A phenylalanine in a loop, next to a stretch of leucine-rich strands, marks the binding site on the target, the proteinase inhibitor I42 chagasin domain-containing protein from Nocardioides. The binder was a 125-residue nanobody, numbered sequentially rather than by an antibody scheme. All structures and outcomes here came from a prediction model, not from experiments.

Target sequence, possibly one domain of the protein: MATSRSLPNVVTLADPRPGTVVGVAPGSRLRLRLRSGIGASRWHLADRPGNLLPLFSGDSELSFLVFDGAPATLRLERRNARSQAVREVRELRIEVCDADELAAAGRRSA

Starting nanobody: QVQLQESGGGLVQPGGSLRLSCAASGFDVSTNAVGWFRQAPGKEREFVAASLSSRGIANYADSVKGRFTISTDNAKNTVYLQMNSLNSGDTAVYYCAAFDVGRPRTGLNELADYWGQGTQVTVSS

A model of the two together, with the target as the first chain:
Amino acid sequence: MATSRSLPNVVTLADPRPGTVVGVAPGSRLRLRLRSGIGASRWHLADRPGNLLPLFSGDSELSFLVFDGAPATLRLERRNARSQAVREVRELRIEVCDADELAAAGRRSA
Amino acid sequence: QVQLQESGGGLVQPGGSLRLSCAASGFDVSTNAVGWFRQAPGKEREFVAASLSSRGIANYADSVKGRFTISTDNAKNTVYLQMNSLNSGDTAVYYCAAFDVGRPRTGLNELADYWGQGTQVTVSS
């Protein structure tokens, strides 16, 4: 019997635009690759939703294991490496959807 | 107060197996995320495996896929890591990690909400 439970997969976002909304299934690995820009700066996770388990946190890459939960906002800050001054803020909206719901949404895409 | 107590570490020959246990108190394994991280001398702590038992979900680091299995015993509030086909690269202190999925958090570079004290695994010929 085919039960549409969460399946492990990897969703990679390369330099997502501010305000990007991404749907992911529970059990997915969410991988964010972010460009550092000019100068010595690093991306920093300012807010971590409780349903995103950090698996890796580097200067330009973050990854999470996604658990079921309400839609959440990831708040990222690009900070100067020396002064910690915030140079850029980027917010992403993470919507946790069943794998069946994600497949249905993909079929309805215009 | 949340406490995580690891056990089951030890010395094993290459190709051998060990099962690590993590008994939790003050934290519900059945409704939250739990997992294992490891740290070899002079290296950063790295992800090994995690599970969300309420959904039957597990995820593994690429280096351990097919060799390690995470599981839970909800009645004992305990998480296990079955480690097979061990090699010298698996030598490390293994830490139980817990994630309160219902608790919003803000903070910098934290990997887990709660940590155990660690159990040493040594693979040597």
């Amino acid at each position: 019997m085919a039960t549409s439970r969460s399946l492990p997969n990897v969703v990679t976002l390369a330099d997502p635009r501010p305000g990007t909304v991404v749907g992911v299934a529970p059990g997915s690995r969410l991988r964010l690759r972010l460009r550092s820009g000019i100068g010595a700066s690093r991306w920093h996770l300012a807010d971590r939703p409780g349903n995103l388990l950090p698996l890796f946190s580097g200067d330009s890459e973050l990854s999470f294991l996604v658990f079921d939960g309400a839609p959440a906002t990831l708040r990222l800050e690009r900070r100067n490496a020396r002064s910690q001054a915030v140079r850029e803020v980027r917010e992403l909206r993470i919507e946790v959807c069943d794998a069946d719901e994600l497949a249905a949404a993909g079929r309805r895409s215009a | 107060q949340v406490q995580l107590q690891e056990s089951g570490g030890g010395l094993v020959q290459p190709g051998g197996s060990l099962r690590l246990s993590c008994a939790a108190s003050g934290f519900d394994v059945s409704t939250n995320a739990v997992g294992w991280f490891r740290q070899a001398p002079g290296k950063e702590r790295e992800f090994v495996a995690a599970s969300l038992s309420s959904r039957g979900i597990a995820n593994y680091a690429d280096s351990v896929k097919g060799r390690f299995t995470i599981s839970t015993d909800n009645a004992k509030n305990t998480v296990y890591l079955q480690m097979n086909s061990l090699n010298s690269g698996d030598t490390a202190v293994y830490y139980c990690a817990a994630f309160d999925v219902g608790r919003p958090r803000t903070g910098l570079n934290e990997l887990a909400d709660y940590w155990g004290q660690g159990t040493q695994v040594t693979v040597s010929s």

The starting design covered the target's Phe67 with its three CDR loops and its Leu55 with the framework, while CDR3 lay near the target's Arg48. Each mutant was built on the current lead and compared with it.

## Mutant 1: L52A+F99W+P104T

With L52A+F99W+P104T, predicted affinity rose sharply. In CDR3, Trp99 kept the phenylalanine's contact with target Leu53, reached Leu55 and hydrogen-bonded to the Pro54 backbone. Thr104 rested on target Asp47, whereas proline had only grazed Gly50. In CDR2, Ala52 still touched target Phe67, and the overall pose shifted. The larger ring and its hydrogen-bond donor plausibly helped, although no edit was isolated. All three were carried forward.

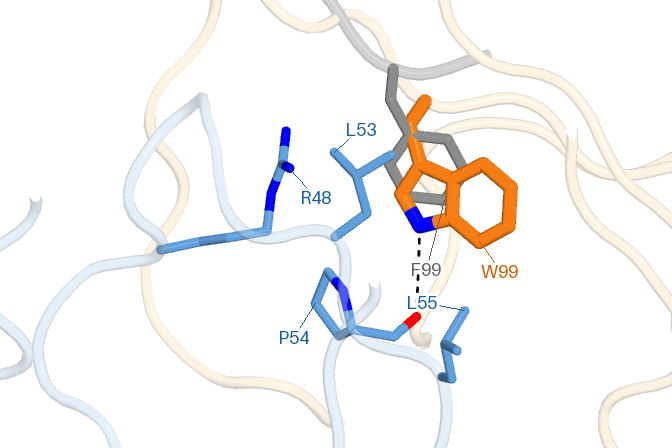
F99W beside target Arg48, Leu53, Pro54 and Leu55, with the old side chain gray, the new one orange and target residues blue. Dashes in these pictures mark polar contacts in a single prediction; the text counts only contacts that most of the models share.

## Mutant 2: A58T

A58T left predicted affinity essentially unchanged. Neither side chain at this CDR2 position made lasting contact with the target, which may explain the tolerance, although some CDR3 contacts disappeared. The lead kept Ala58.

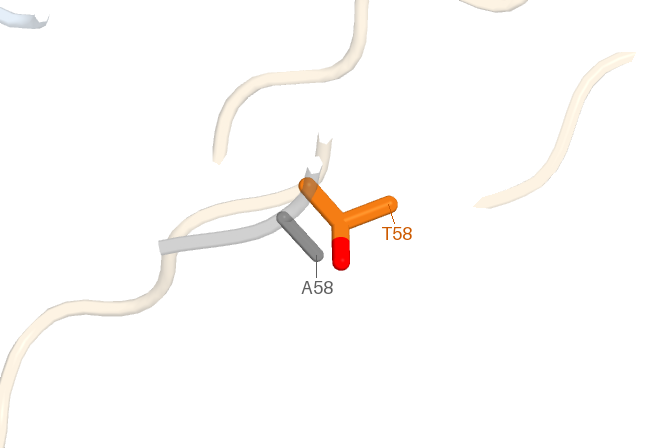
A58T, with no target residue near enough to be drawn.

## Mutant 3: R55F+R105Y+L111G

Predicted affinity was lower for R55F+R105Y+L111G, and the edits were dropped. The nanobody adopted a different pose. In CDR2, Phe55 met target Leu53, giving up the arginine's salt bridge to Asp68. In CDR3, Tyr105 moved to target Val10 and Arg29, losing a backbone hydrogen bond with Arg48. Gly111 bonded to Arg29 through its backbone but could not replace the leucine's packing on target Pro54, Leu55 and Phe56.

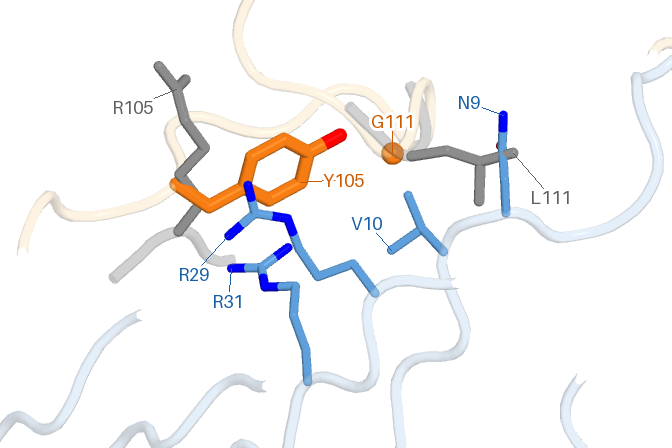
L111G and R105Y near target Val10, Arg29 and Arg31, with the old binder laid onto the new pose.

## Mutant 4: V101K+T104R+L111P

The CDR3 edits V101K+T104R+L111P made the nanobody far less likely to bind, by the model. Lys101 lost the valine's contact with target Phe67, Arg104 traded packing on Asp47 for a hydrogen bond to the Ala46 backbone, and Pro111 retained only Leu55. The pose shifted and CDR2 lost contacts too. Weaker hydrophobic packing and added positive charge near target Arg48 may both have contributed. The lead stood.

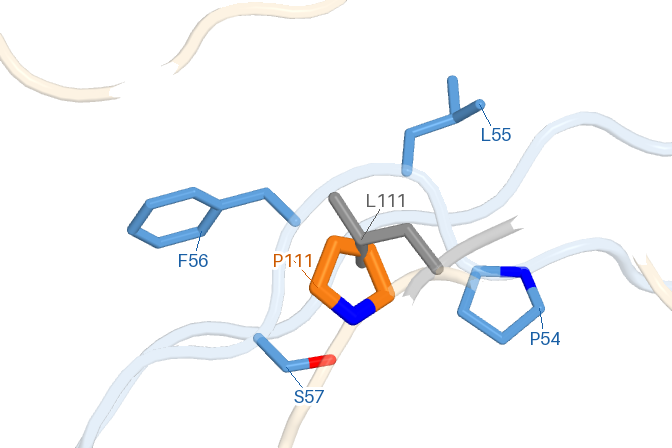
L111P beside target Pro54, Leu55, Phe56 and Ser57.

## Mutant 5: A33S+N59F+D113S

Predicted affinity fell steeply with A33S+N59F+D113S, which was discarded. The model could not place this mutant reliably, so only the old contacts offered clues. Ala33 in CDR1 had brushed target Leu53, Asn59 in CDR2 had hydrogen-bonded to Gly27 and Arg29, and Asp113 in CDR3 had formed a salt bridge with Arg48. Removing polar partners from both target arginines was a possible cause.

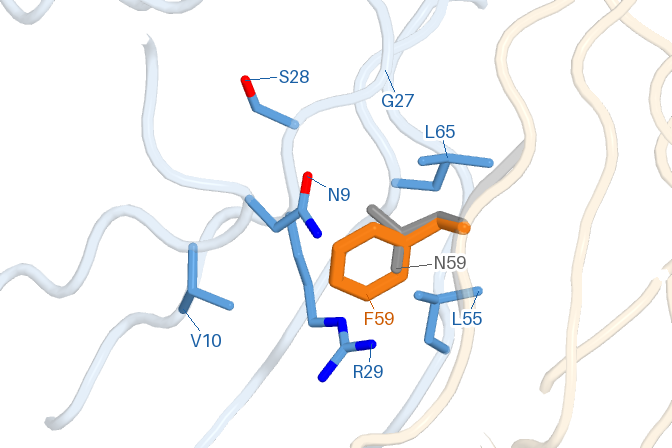
N59F near target Gly27, Arg29 and Leu65, with the mutant laid onto the earlier design's pose.

## Mutant 6: N109I

N109I made no appreciable difference to predicted affinity. The CDR3 asparagine had no consistent partner, whereas isoleucine lay against target Leu45 and Arg48. Binder residues 106 to 108 lost contacts, perhaps cancelling the gain. The lead was unchanged.

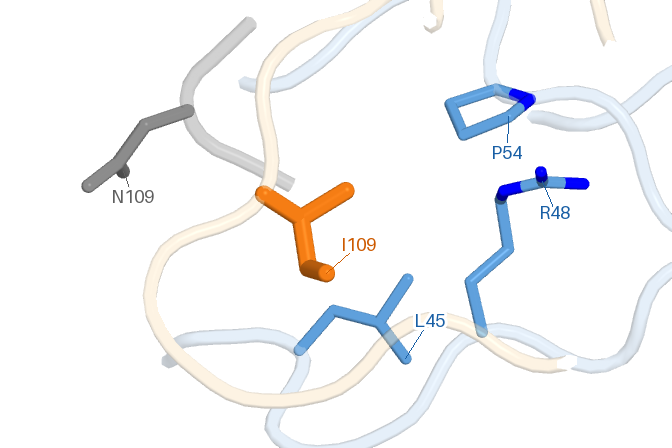
N109I near target Leu45, Arg48 and Pro54, with the old binder laid onto the new pose.

## Mutant 7: N59D+R105T+N109I

For N59D+R105T+N109I, predicted affinity was higher, and this mutant became the current lead. Asp59 replaced the asparagine's hydrogen bonds with a salt bridge to target Arg29 and still touched Leu65. Thr105 preserved the backbone hydrogen bond with target Arg48 while removing a nearby positive charge. Ile109 made no persistent contact here. Since N109I alone had been neutral, better charge matching was a reasonable explanation, but the edits' shares could not be separated.

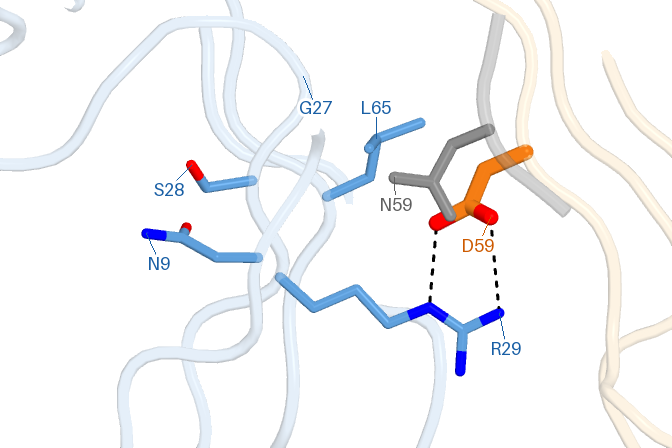
N59D beside target Gly27, Arg29 and Leu65.

## Mutant 8: W99Y

Predicted affinity held level with W99Y. Like tryptophan, tyrosine lay against target Arg48 and Leu53, and it also touched Pro54 and hydrogen-bonded to its backbone. Another aromatic ring with a donor group apparently served equally well. The lead kept Trp99.

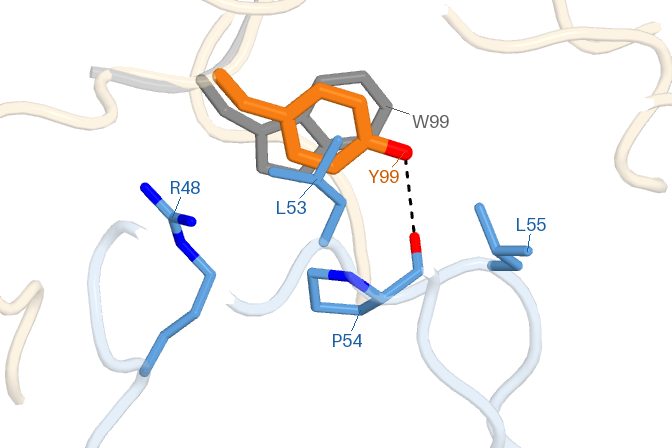
W99Y among target Arg48, Leu53, Pro54 and Leu55.

## Mutant 9: W99Y+R103P+T106S

By the model, W99Y+R103P+T106S was about as likely to bind as the current lead, and it was not adopted. Tyr99 again engaged target Leu53 and Pro54, though not Arg48. Pro103 lost the arginine's faint contacts with target residues 48 to 50. Ser106 hydrogen-bonded to target Asp47, which threonine had only skimmed. Both CDR3 positions seemed peripheral.

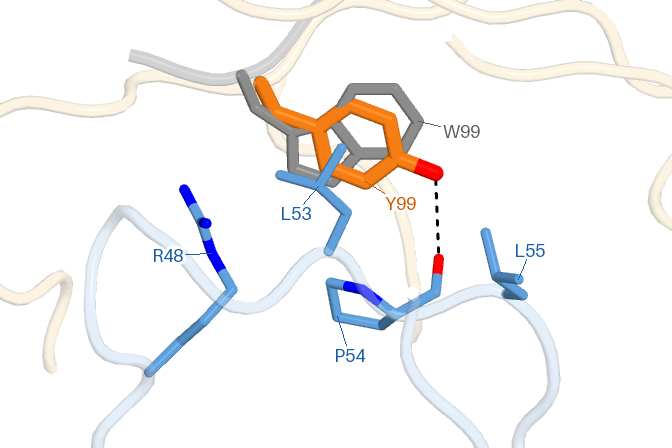
W99Y in this triple mutant, with target Arg48, Leu53, Pro54 and Leu55.

## Mutant 10: V101S

V101S lowered predicted affinity and was rejected. Valine had packed against target Phe67, whereas serine merely brushed Gly50, and binder residues 55 and 104 also lost contacts. This single edit suggested that the ring needed a nonpolar neighbor at position 101, consistent with the earlier lysine.

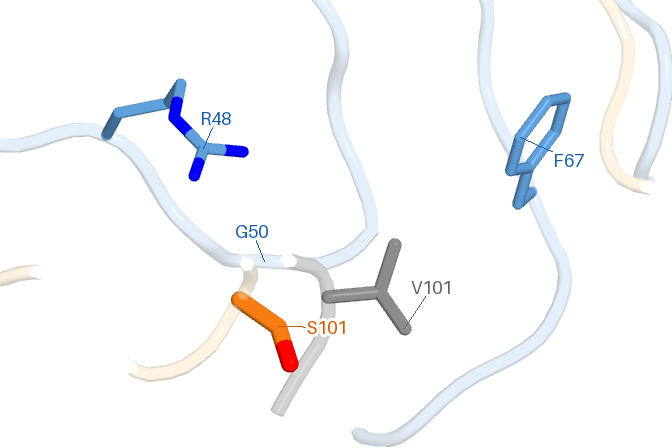
V101S near target Arg48, Gly50 and Phe67.

## Mutant 11: W99F+T104P+T105R

Predicted affinity fell when W99F+T104P+T105R restored three original CDR3 residues. Phe99 kept target Leu53 but lost Arg48, and Pro104 only grazed Arg48 and Pro49, where threonine had packed. Arg105 retained its backbone hydrogen bond and touched target Arg48, bringing like charges together. Looser packing and repulsion could each have mattered. The lead stood.

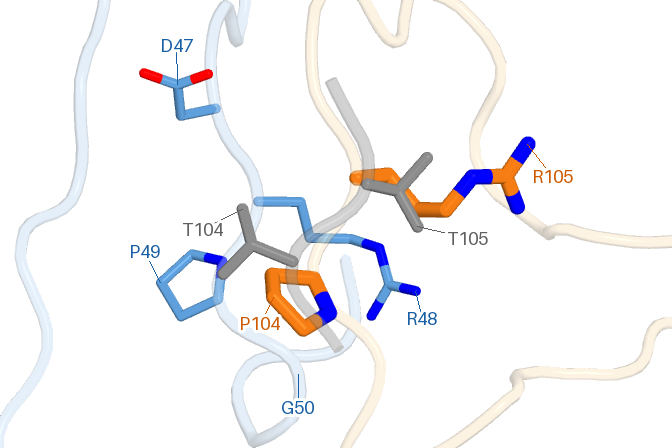
T105R and T104P beside target Asp47, Arg48, Pro49 and Gly50.

## Mutant 12: A52V

A52V raised predicted affinity and gave a new lead. By this stage the CDR2 alanine no longer touched the target consistently, and valine reached Phe67. Its two extra methyl groups probably filled a gap beside the ring. The original leucine had also reached Phe67, but was never compared with valine directly.

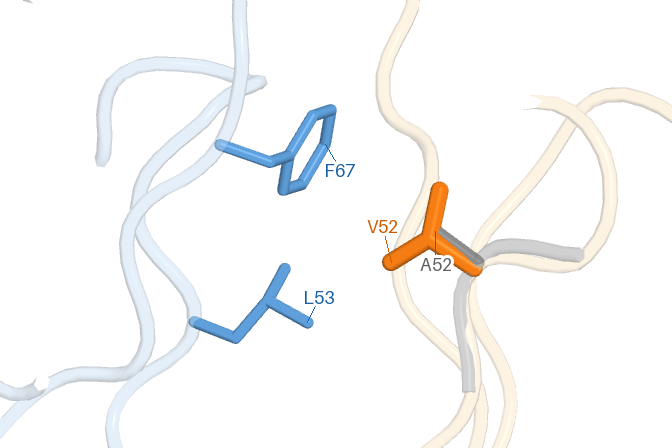
A52V beside target Leu53 and Phe67.

## Mutant 13: A50D

With A50D, predicted affinity was far lower, and the edit was dropped. The CDR2 alanine had sat just within reach of target Leu65, and the mutant had no dependable pose. Burying a charge against a hydrophobic surface was the likely penalty.

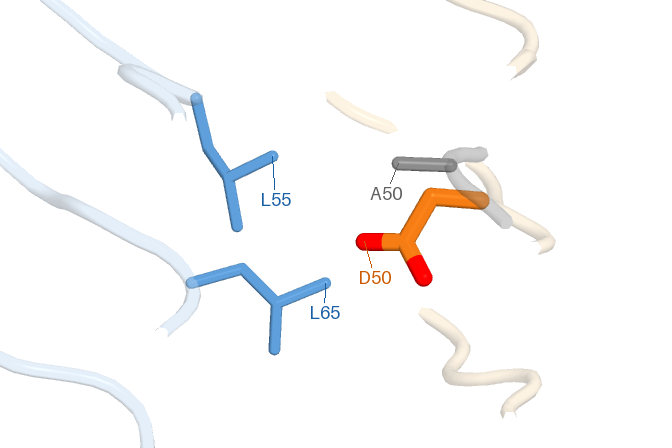
A50D near target Leu55 and Leu65.

## Mutant 14: R55K+I57M+L111Y

R55K+I57M+L111Y was less likely to bind, by the model, so the lead remained. In CDR2, Lys55 still touched target Phe67, while Met57 gained Pro26 but lost Leu65. In CDR3, Tyr111 gave up target Pro54, kept Phe56, reached Leu55 and hydrogen-bonded to the Ser57 backbone. Framework Phe37 lost target Leu55. These mixed changes did not clearly explain the decline.

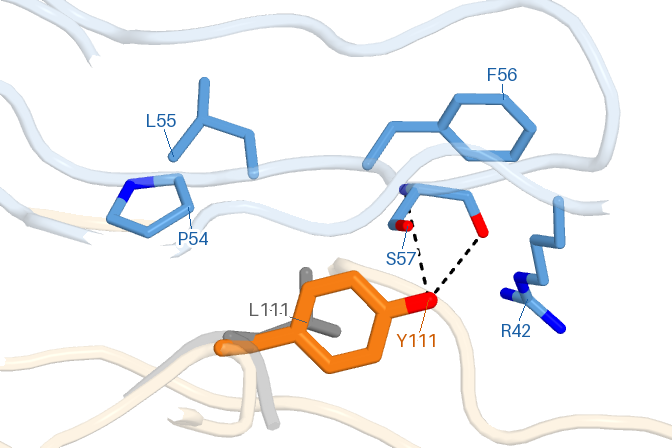
L111Y beside target Pro54, Leu55, Phe56 and Ser57.

## Mutant 15: S53R

Predicted affinity stayed about the same with S53R. Neither residue at this CDR2 position engaged the target, so the added charge presumably remained in solvent. The lead kept Ser53.

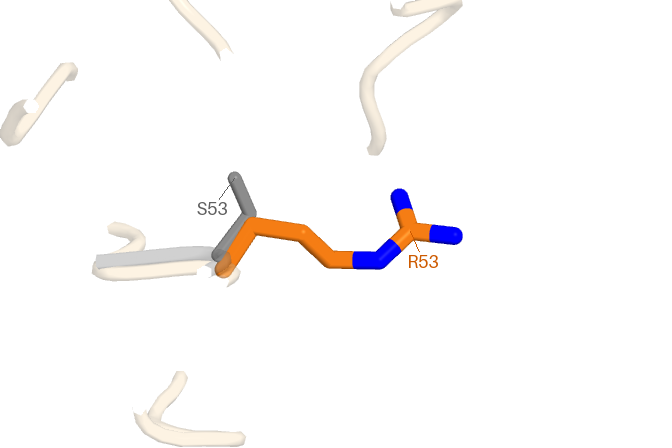
S53R, with no target residue within drawing range.

## Mutant 16: W99L

W99L caused a large fall in predicted affinity and was rejected. Leucine still touched target Arg48 and Leu53 but lost Pro54, and binder Ile109 lost target Leu45 and Asp47. Given that tyrosine had been tolerated, position 99 seemed to need a broad ring rather than hydrophobicity alone.

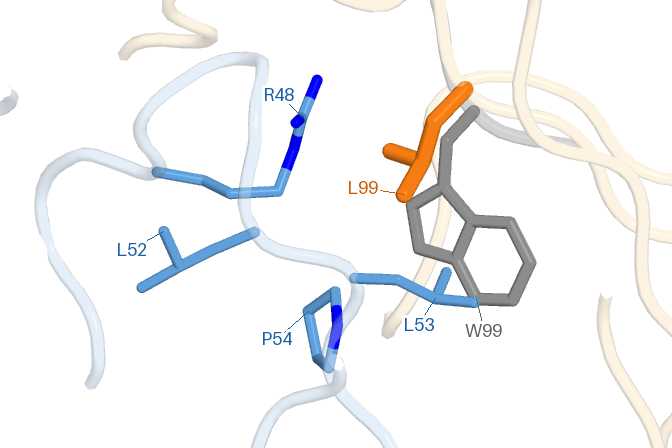
W99L among target Arg48, Leu52, Leu53 and Pro54.

## What the predictions favor

Mutant 12 was the best design, with a confidently modelled interface and far higher predicted affinity than the start. It carried L52V+N59D+F99W+P104T+R105T+N109I.

Final nanobody: QVQLQESGGGLVQPGGSLRLSCAASGFDVSTNAVGWFRQAPGKEREFVAASVSSRGIADYADSVKGRFTISTDNAKNTVYLQMNSLNSGDTAVYYCAAWDVGRTTTGLIELADYWGQGTQVTVSS

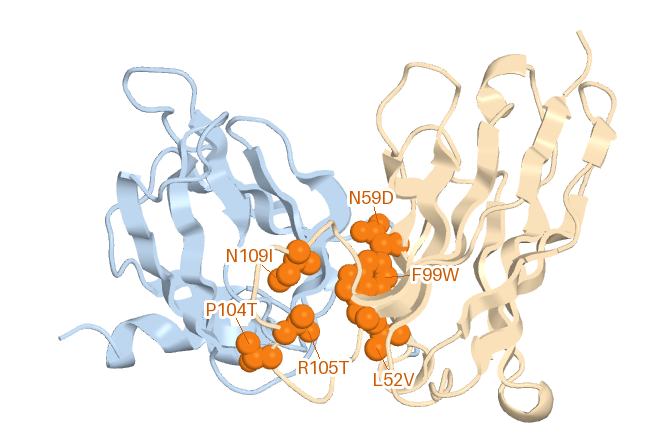
The final complex, with the target pale blue, the binder pale orange and side chains that differ from the start shown as orange spheres.

The predictions favor a hydrophobic center with complementary charges around it. Single edits gave the firmest evidence: tryptophan or tyrosine at binder position 99 against target Leu53 and Pro54, valines at 52 and 101 against Phe67, and no acidic side chain in place of Ala50 beside Leu65.

Combined edits and modelled contacts give more tentative support to binder Asp59 opposite target Arg29, Asp113 opposite Arg48, and threonines at 104 and 105 along the Arg48 loop. They also favor keeping Ile57 on target Leu65 and Leu111 on Pro54 and Phe56. Binder positions 53, 58 and 109 tolerated the changes tried. The predictions argue against leucine at 99, polar side chains at 101 and, less certainly, added positive charge near the target's Arg48.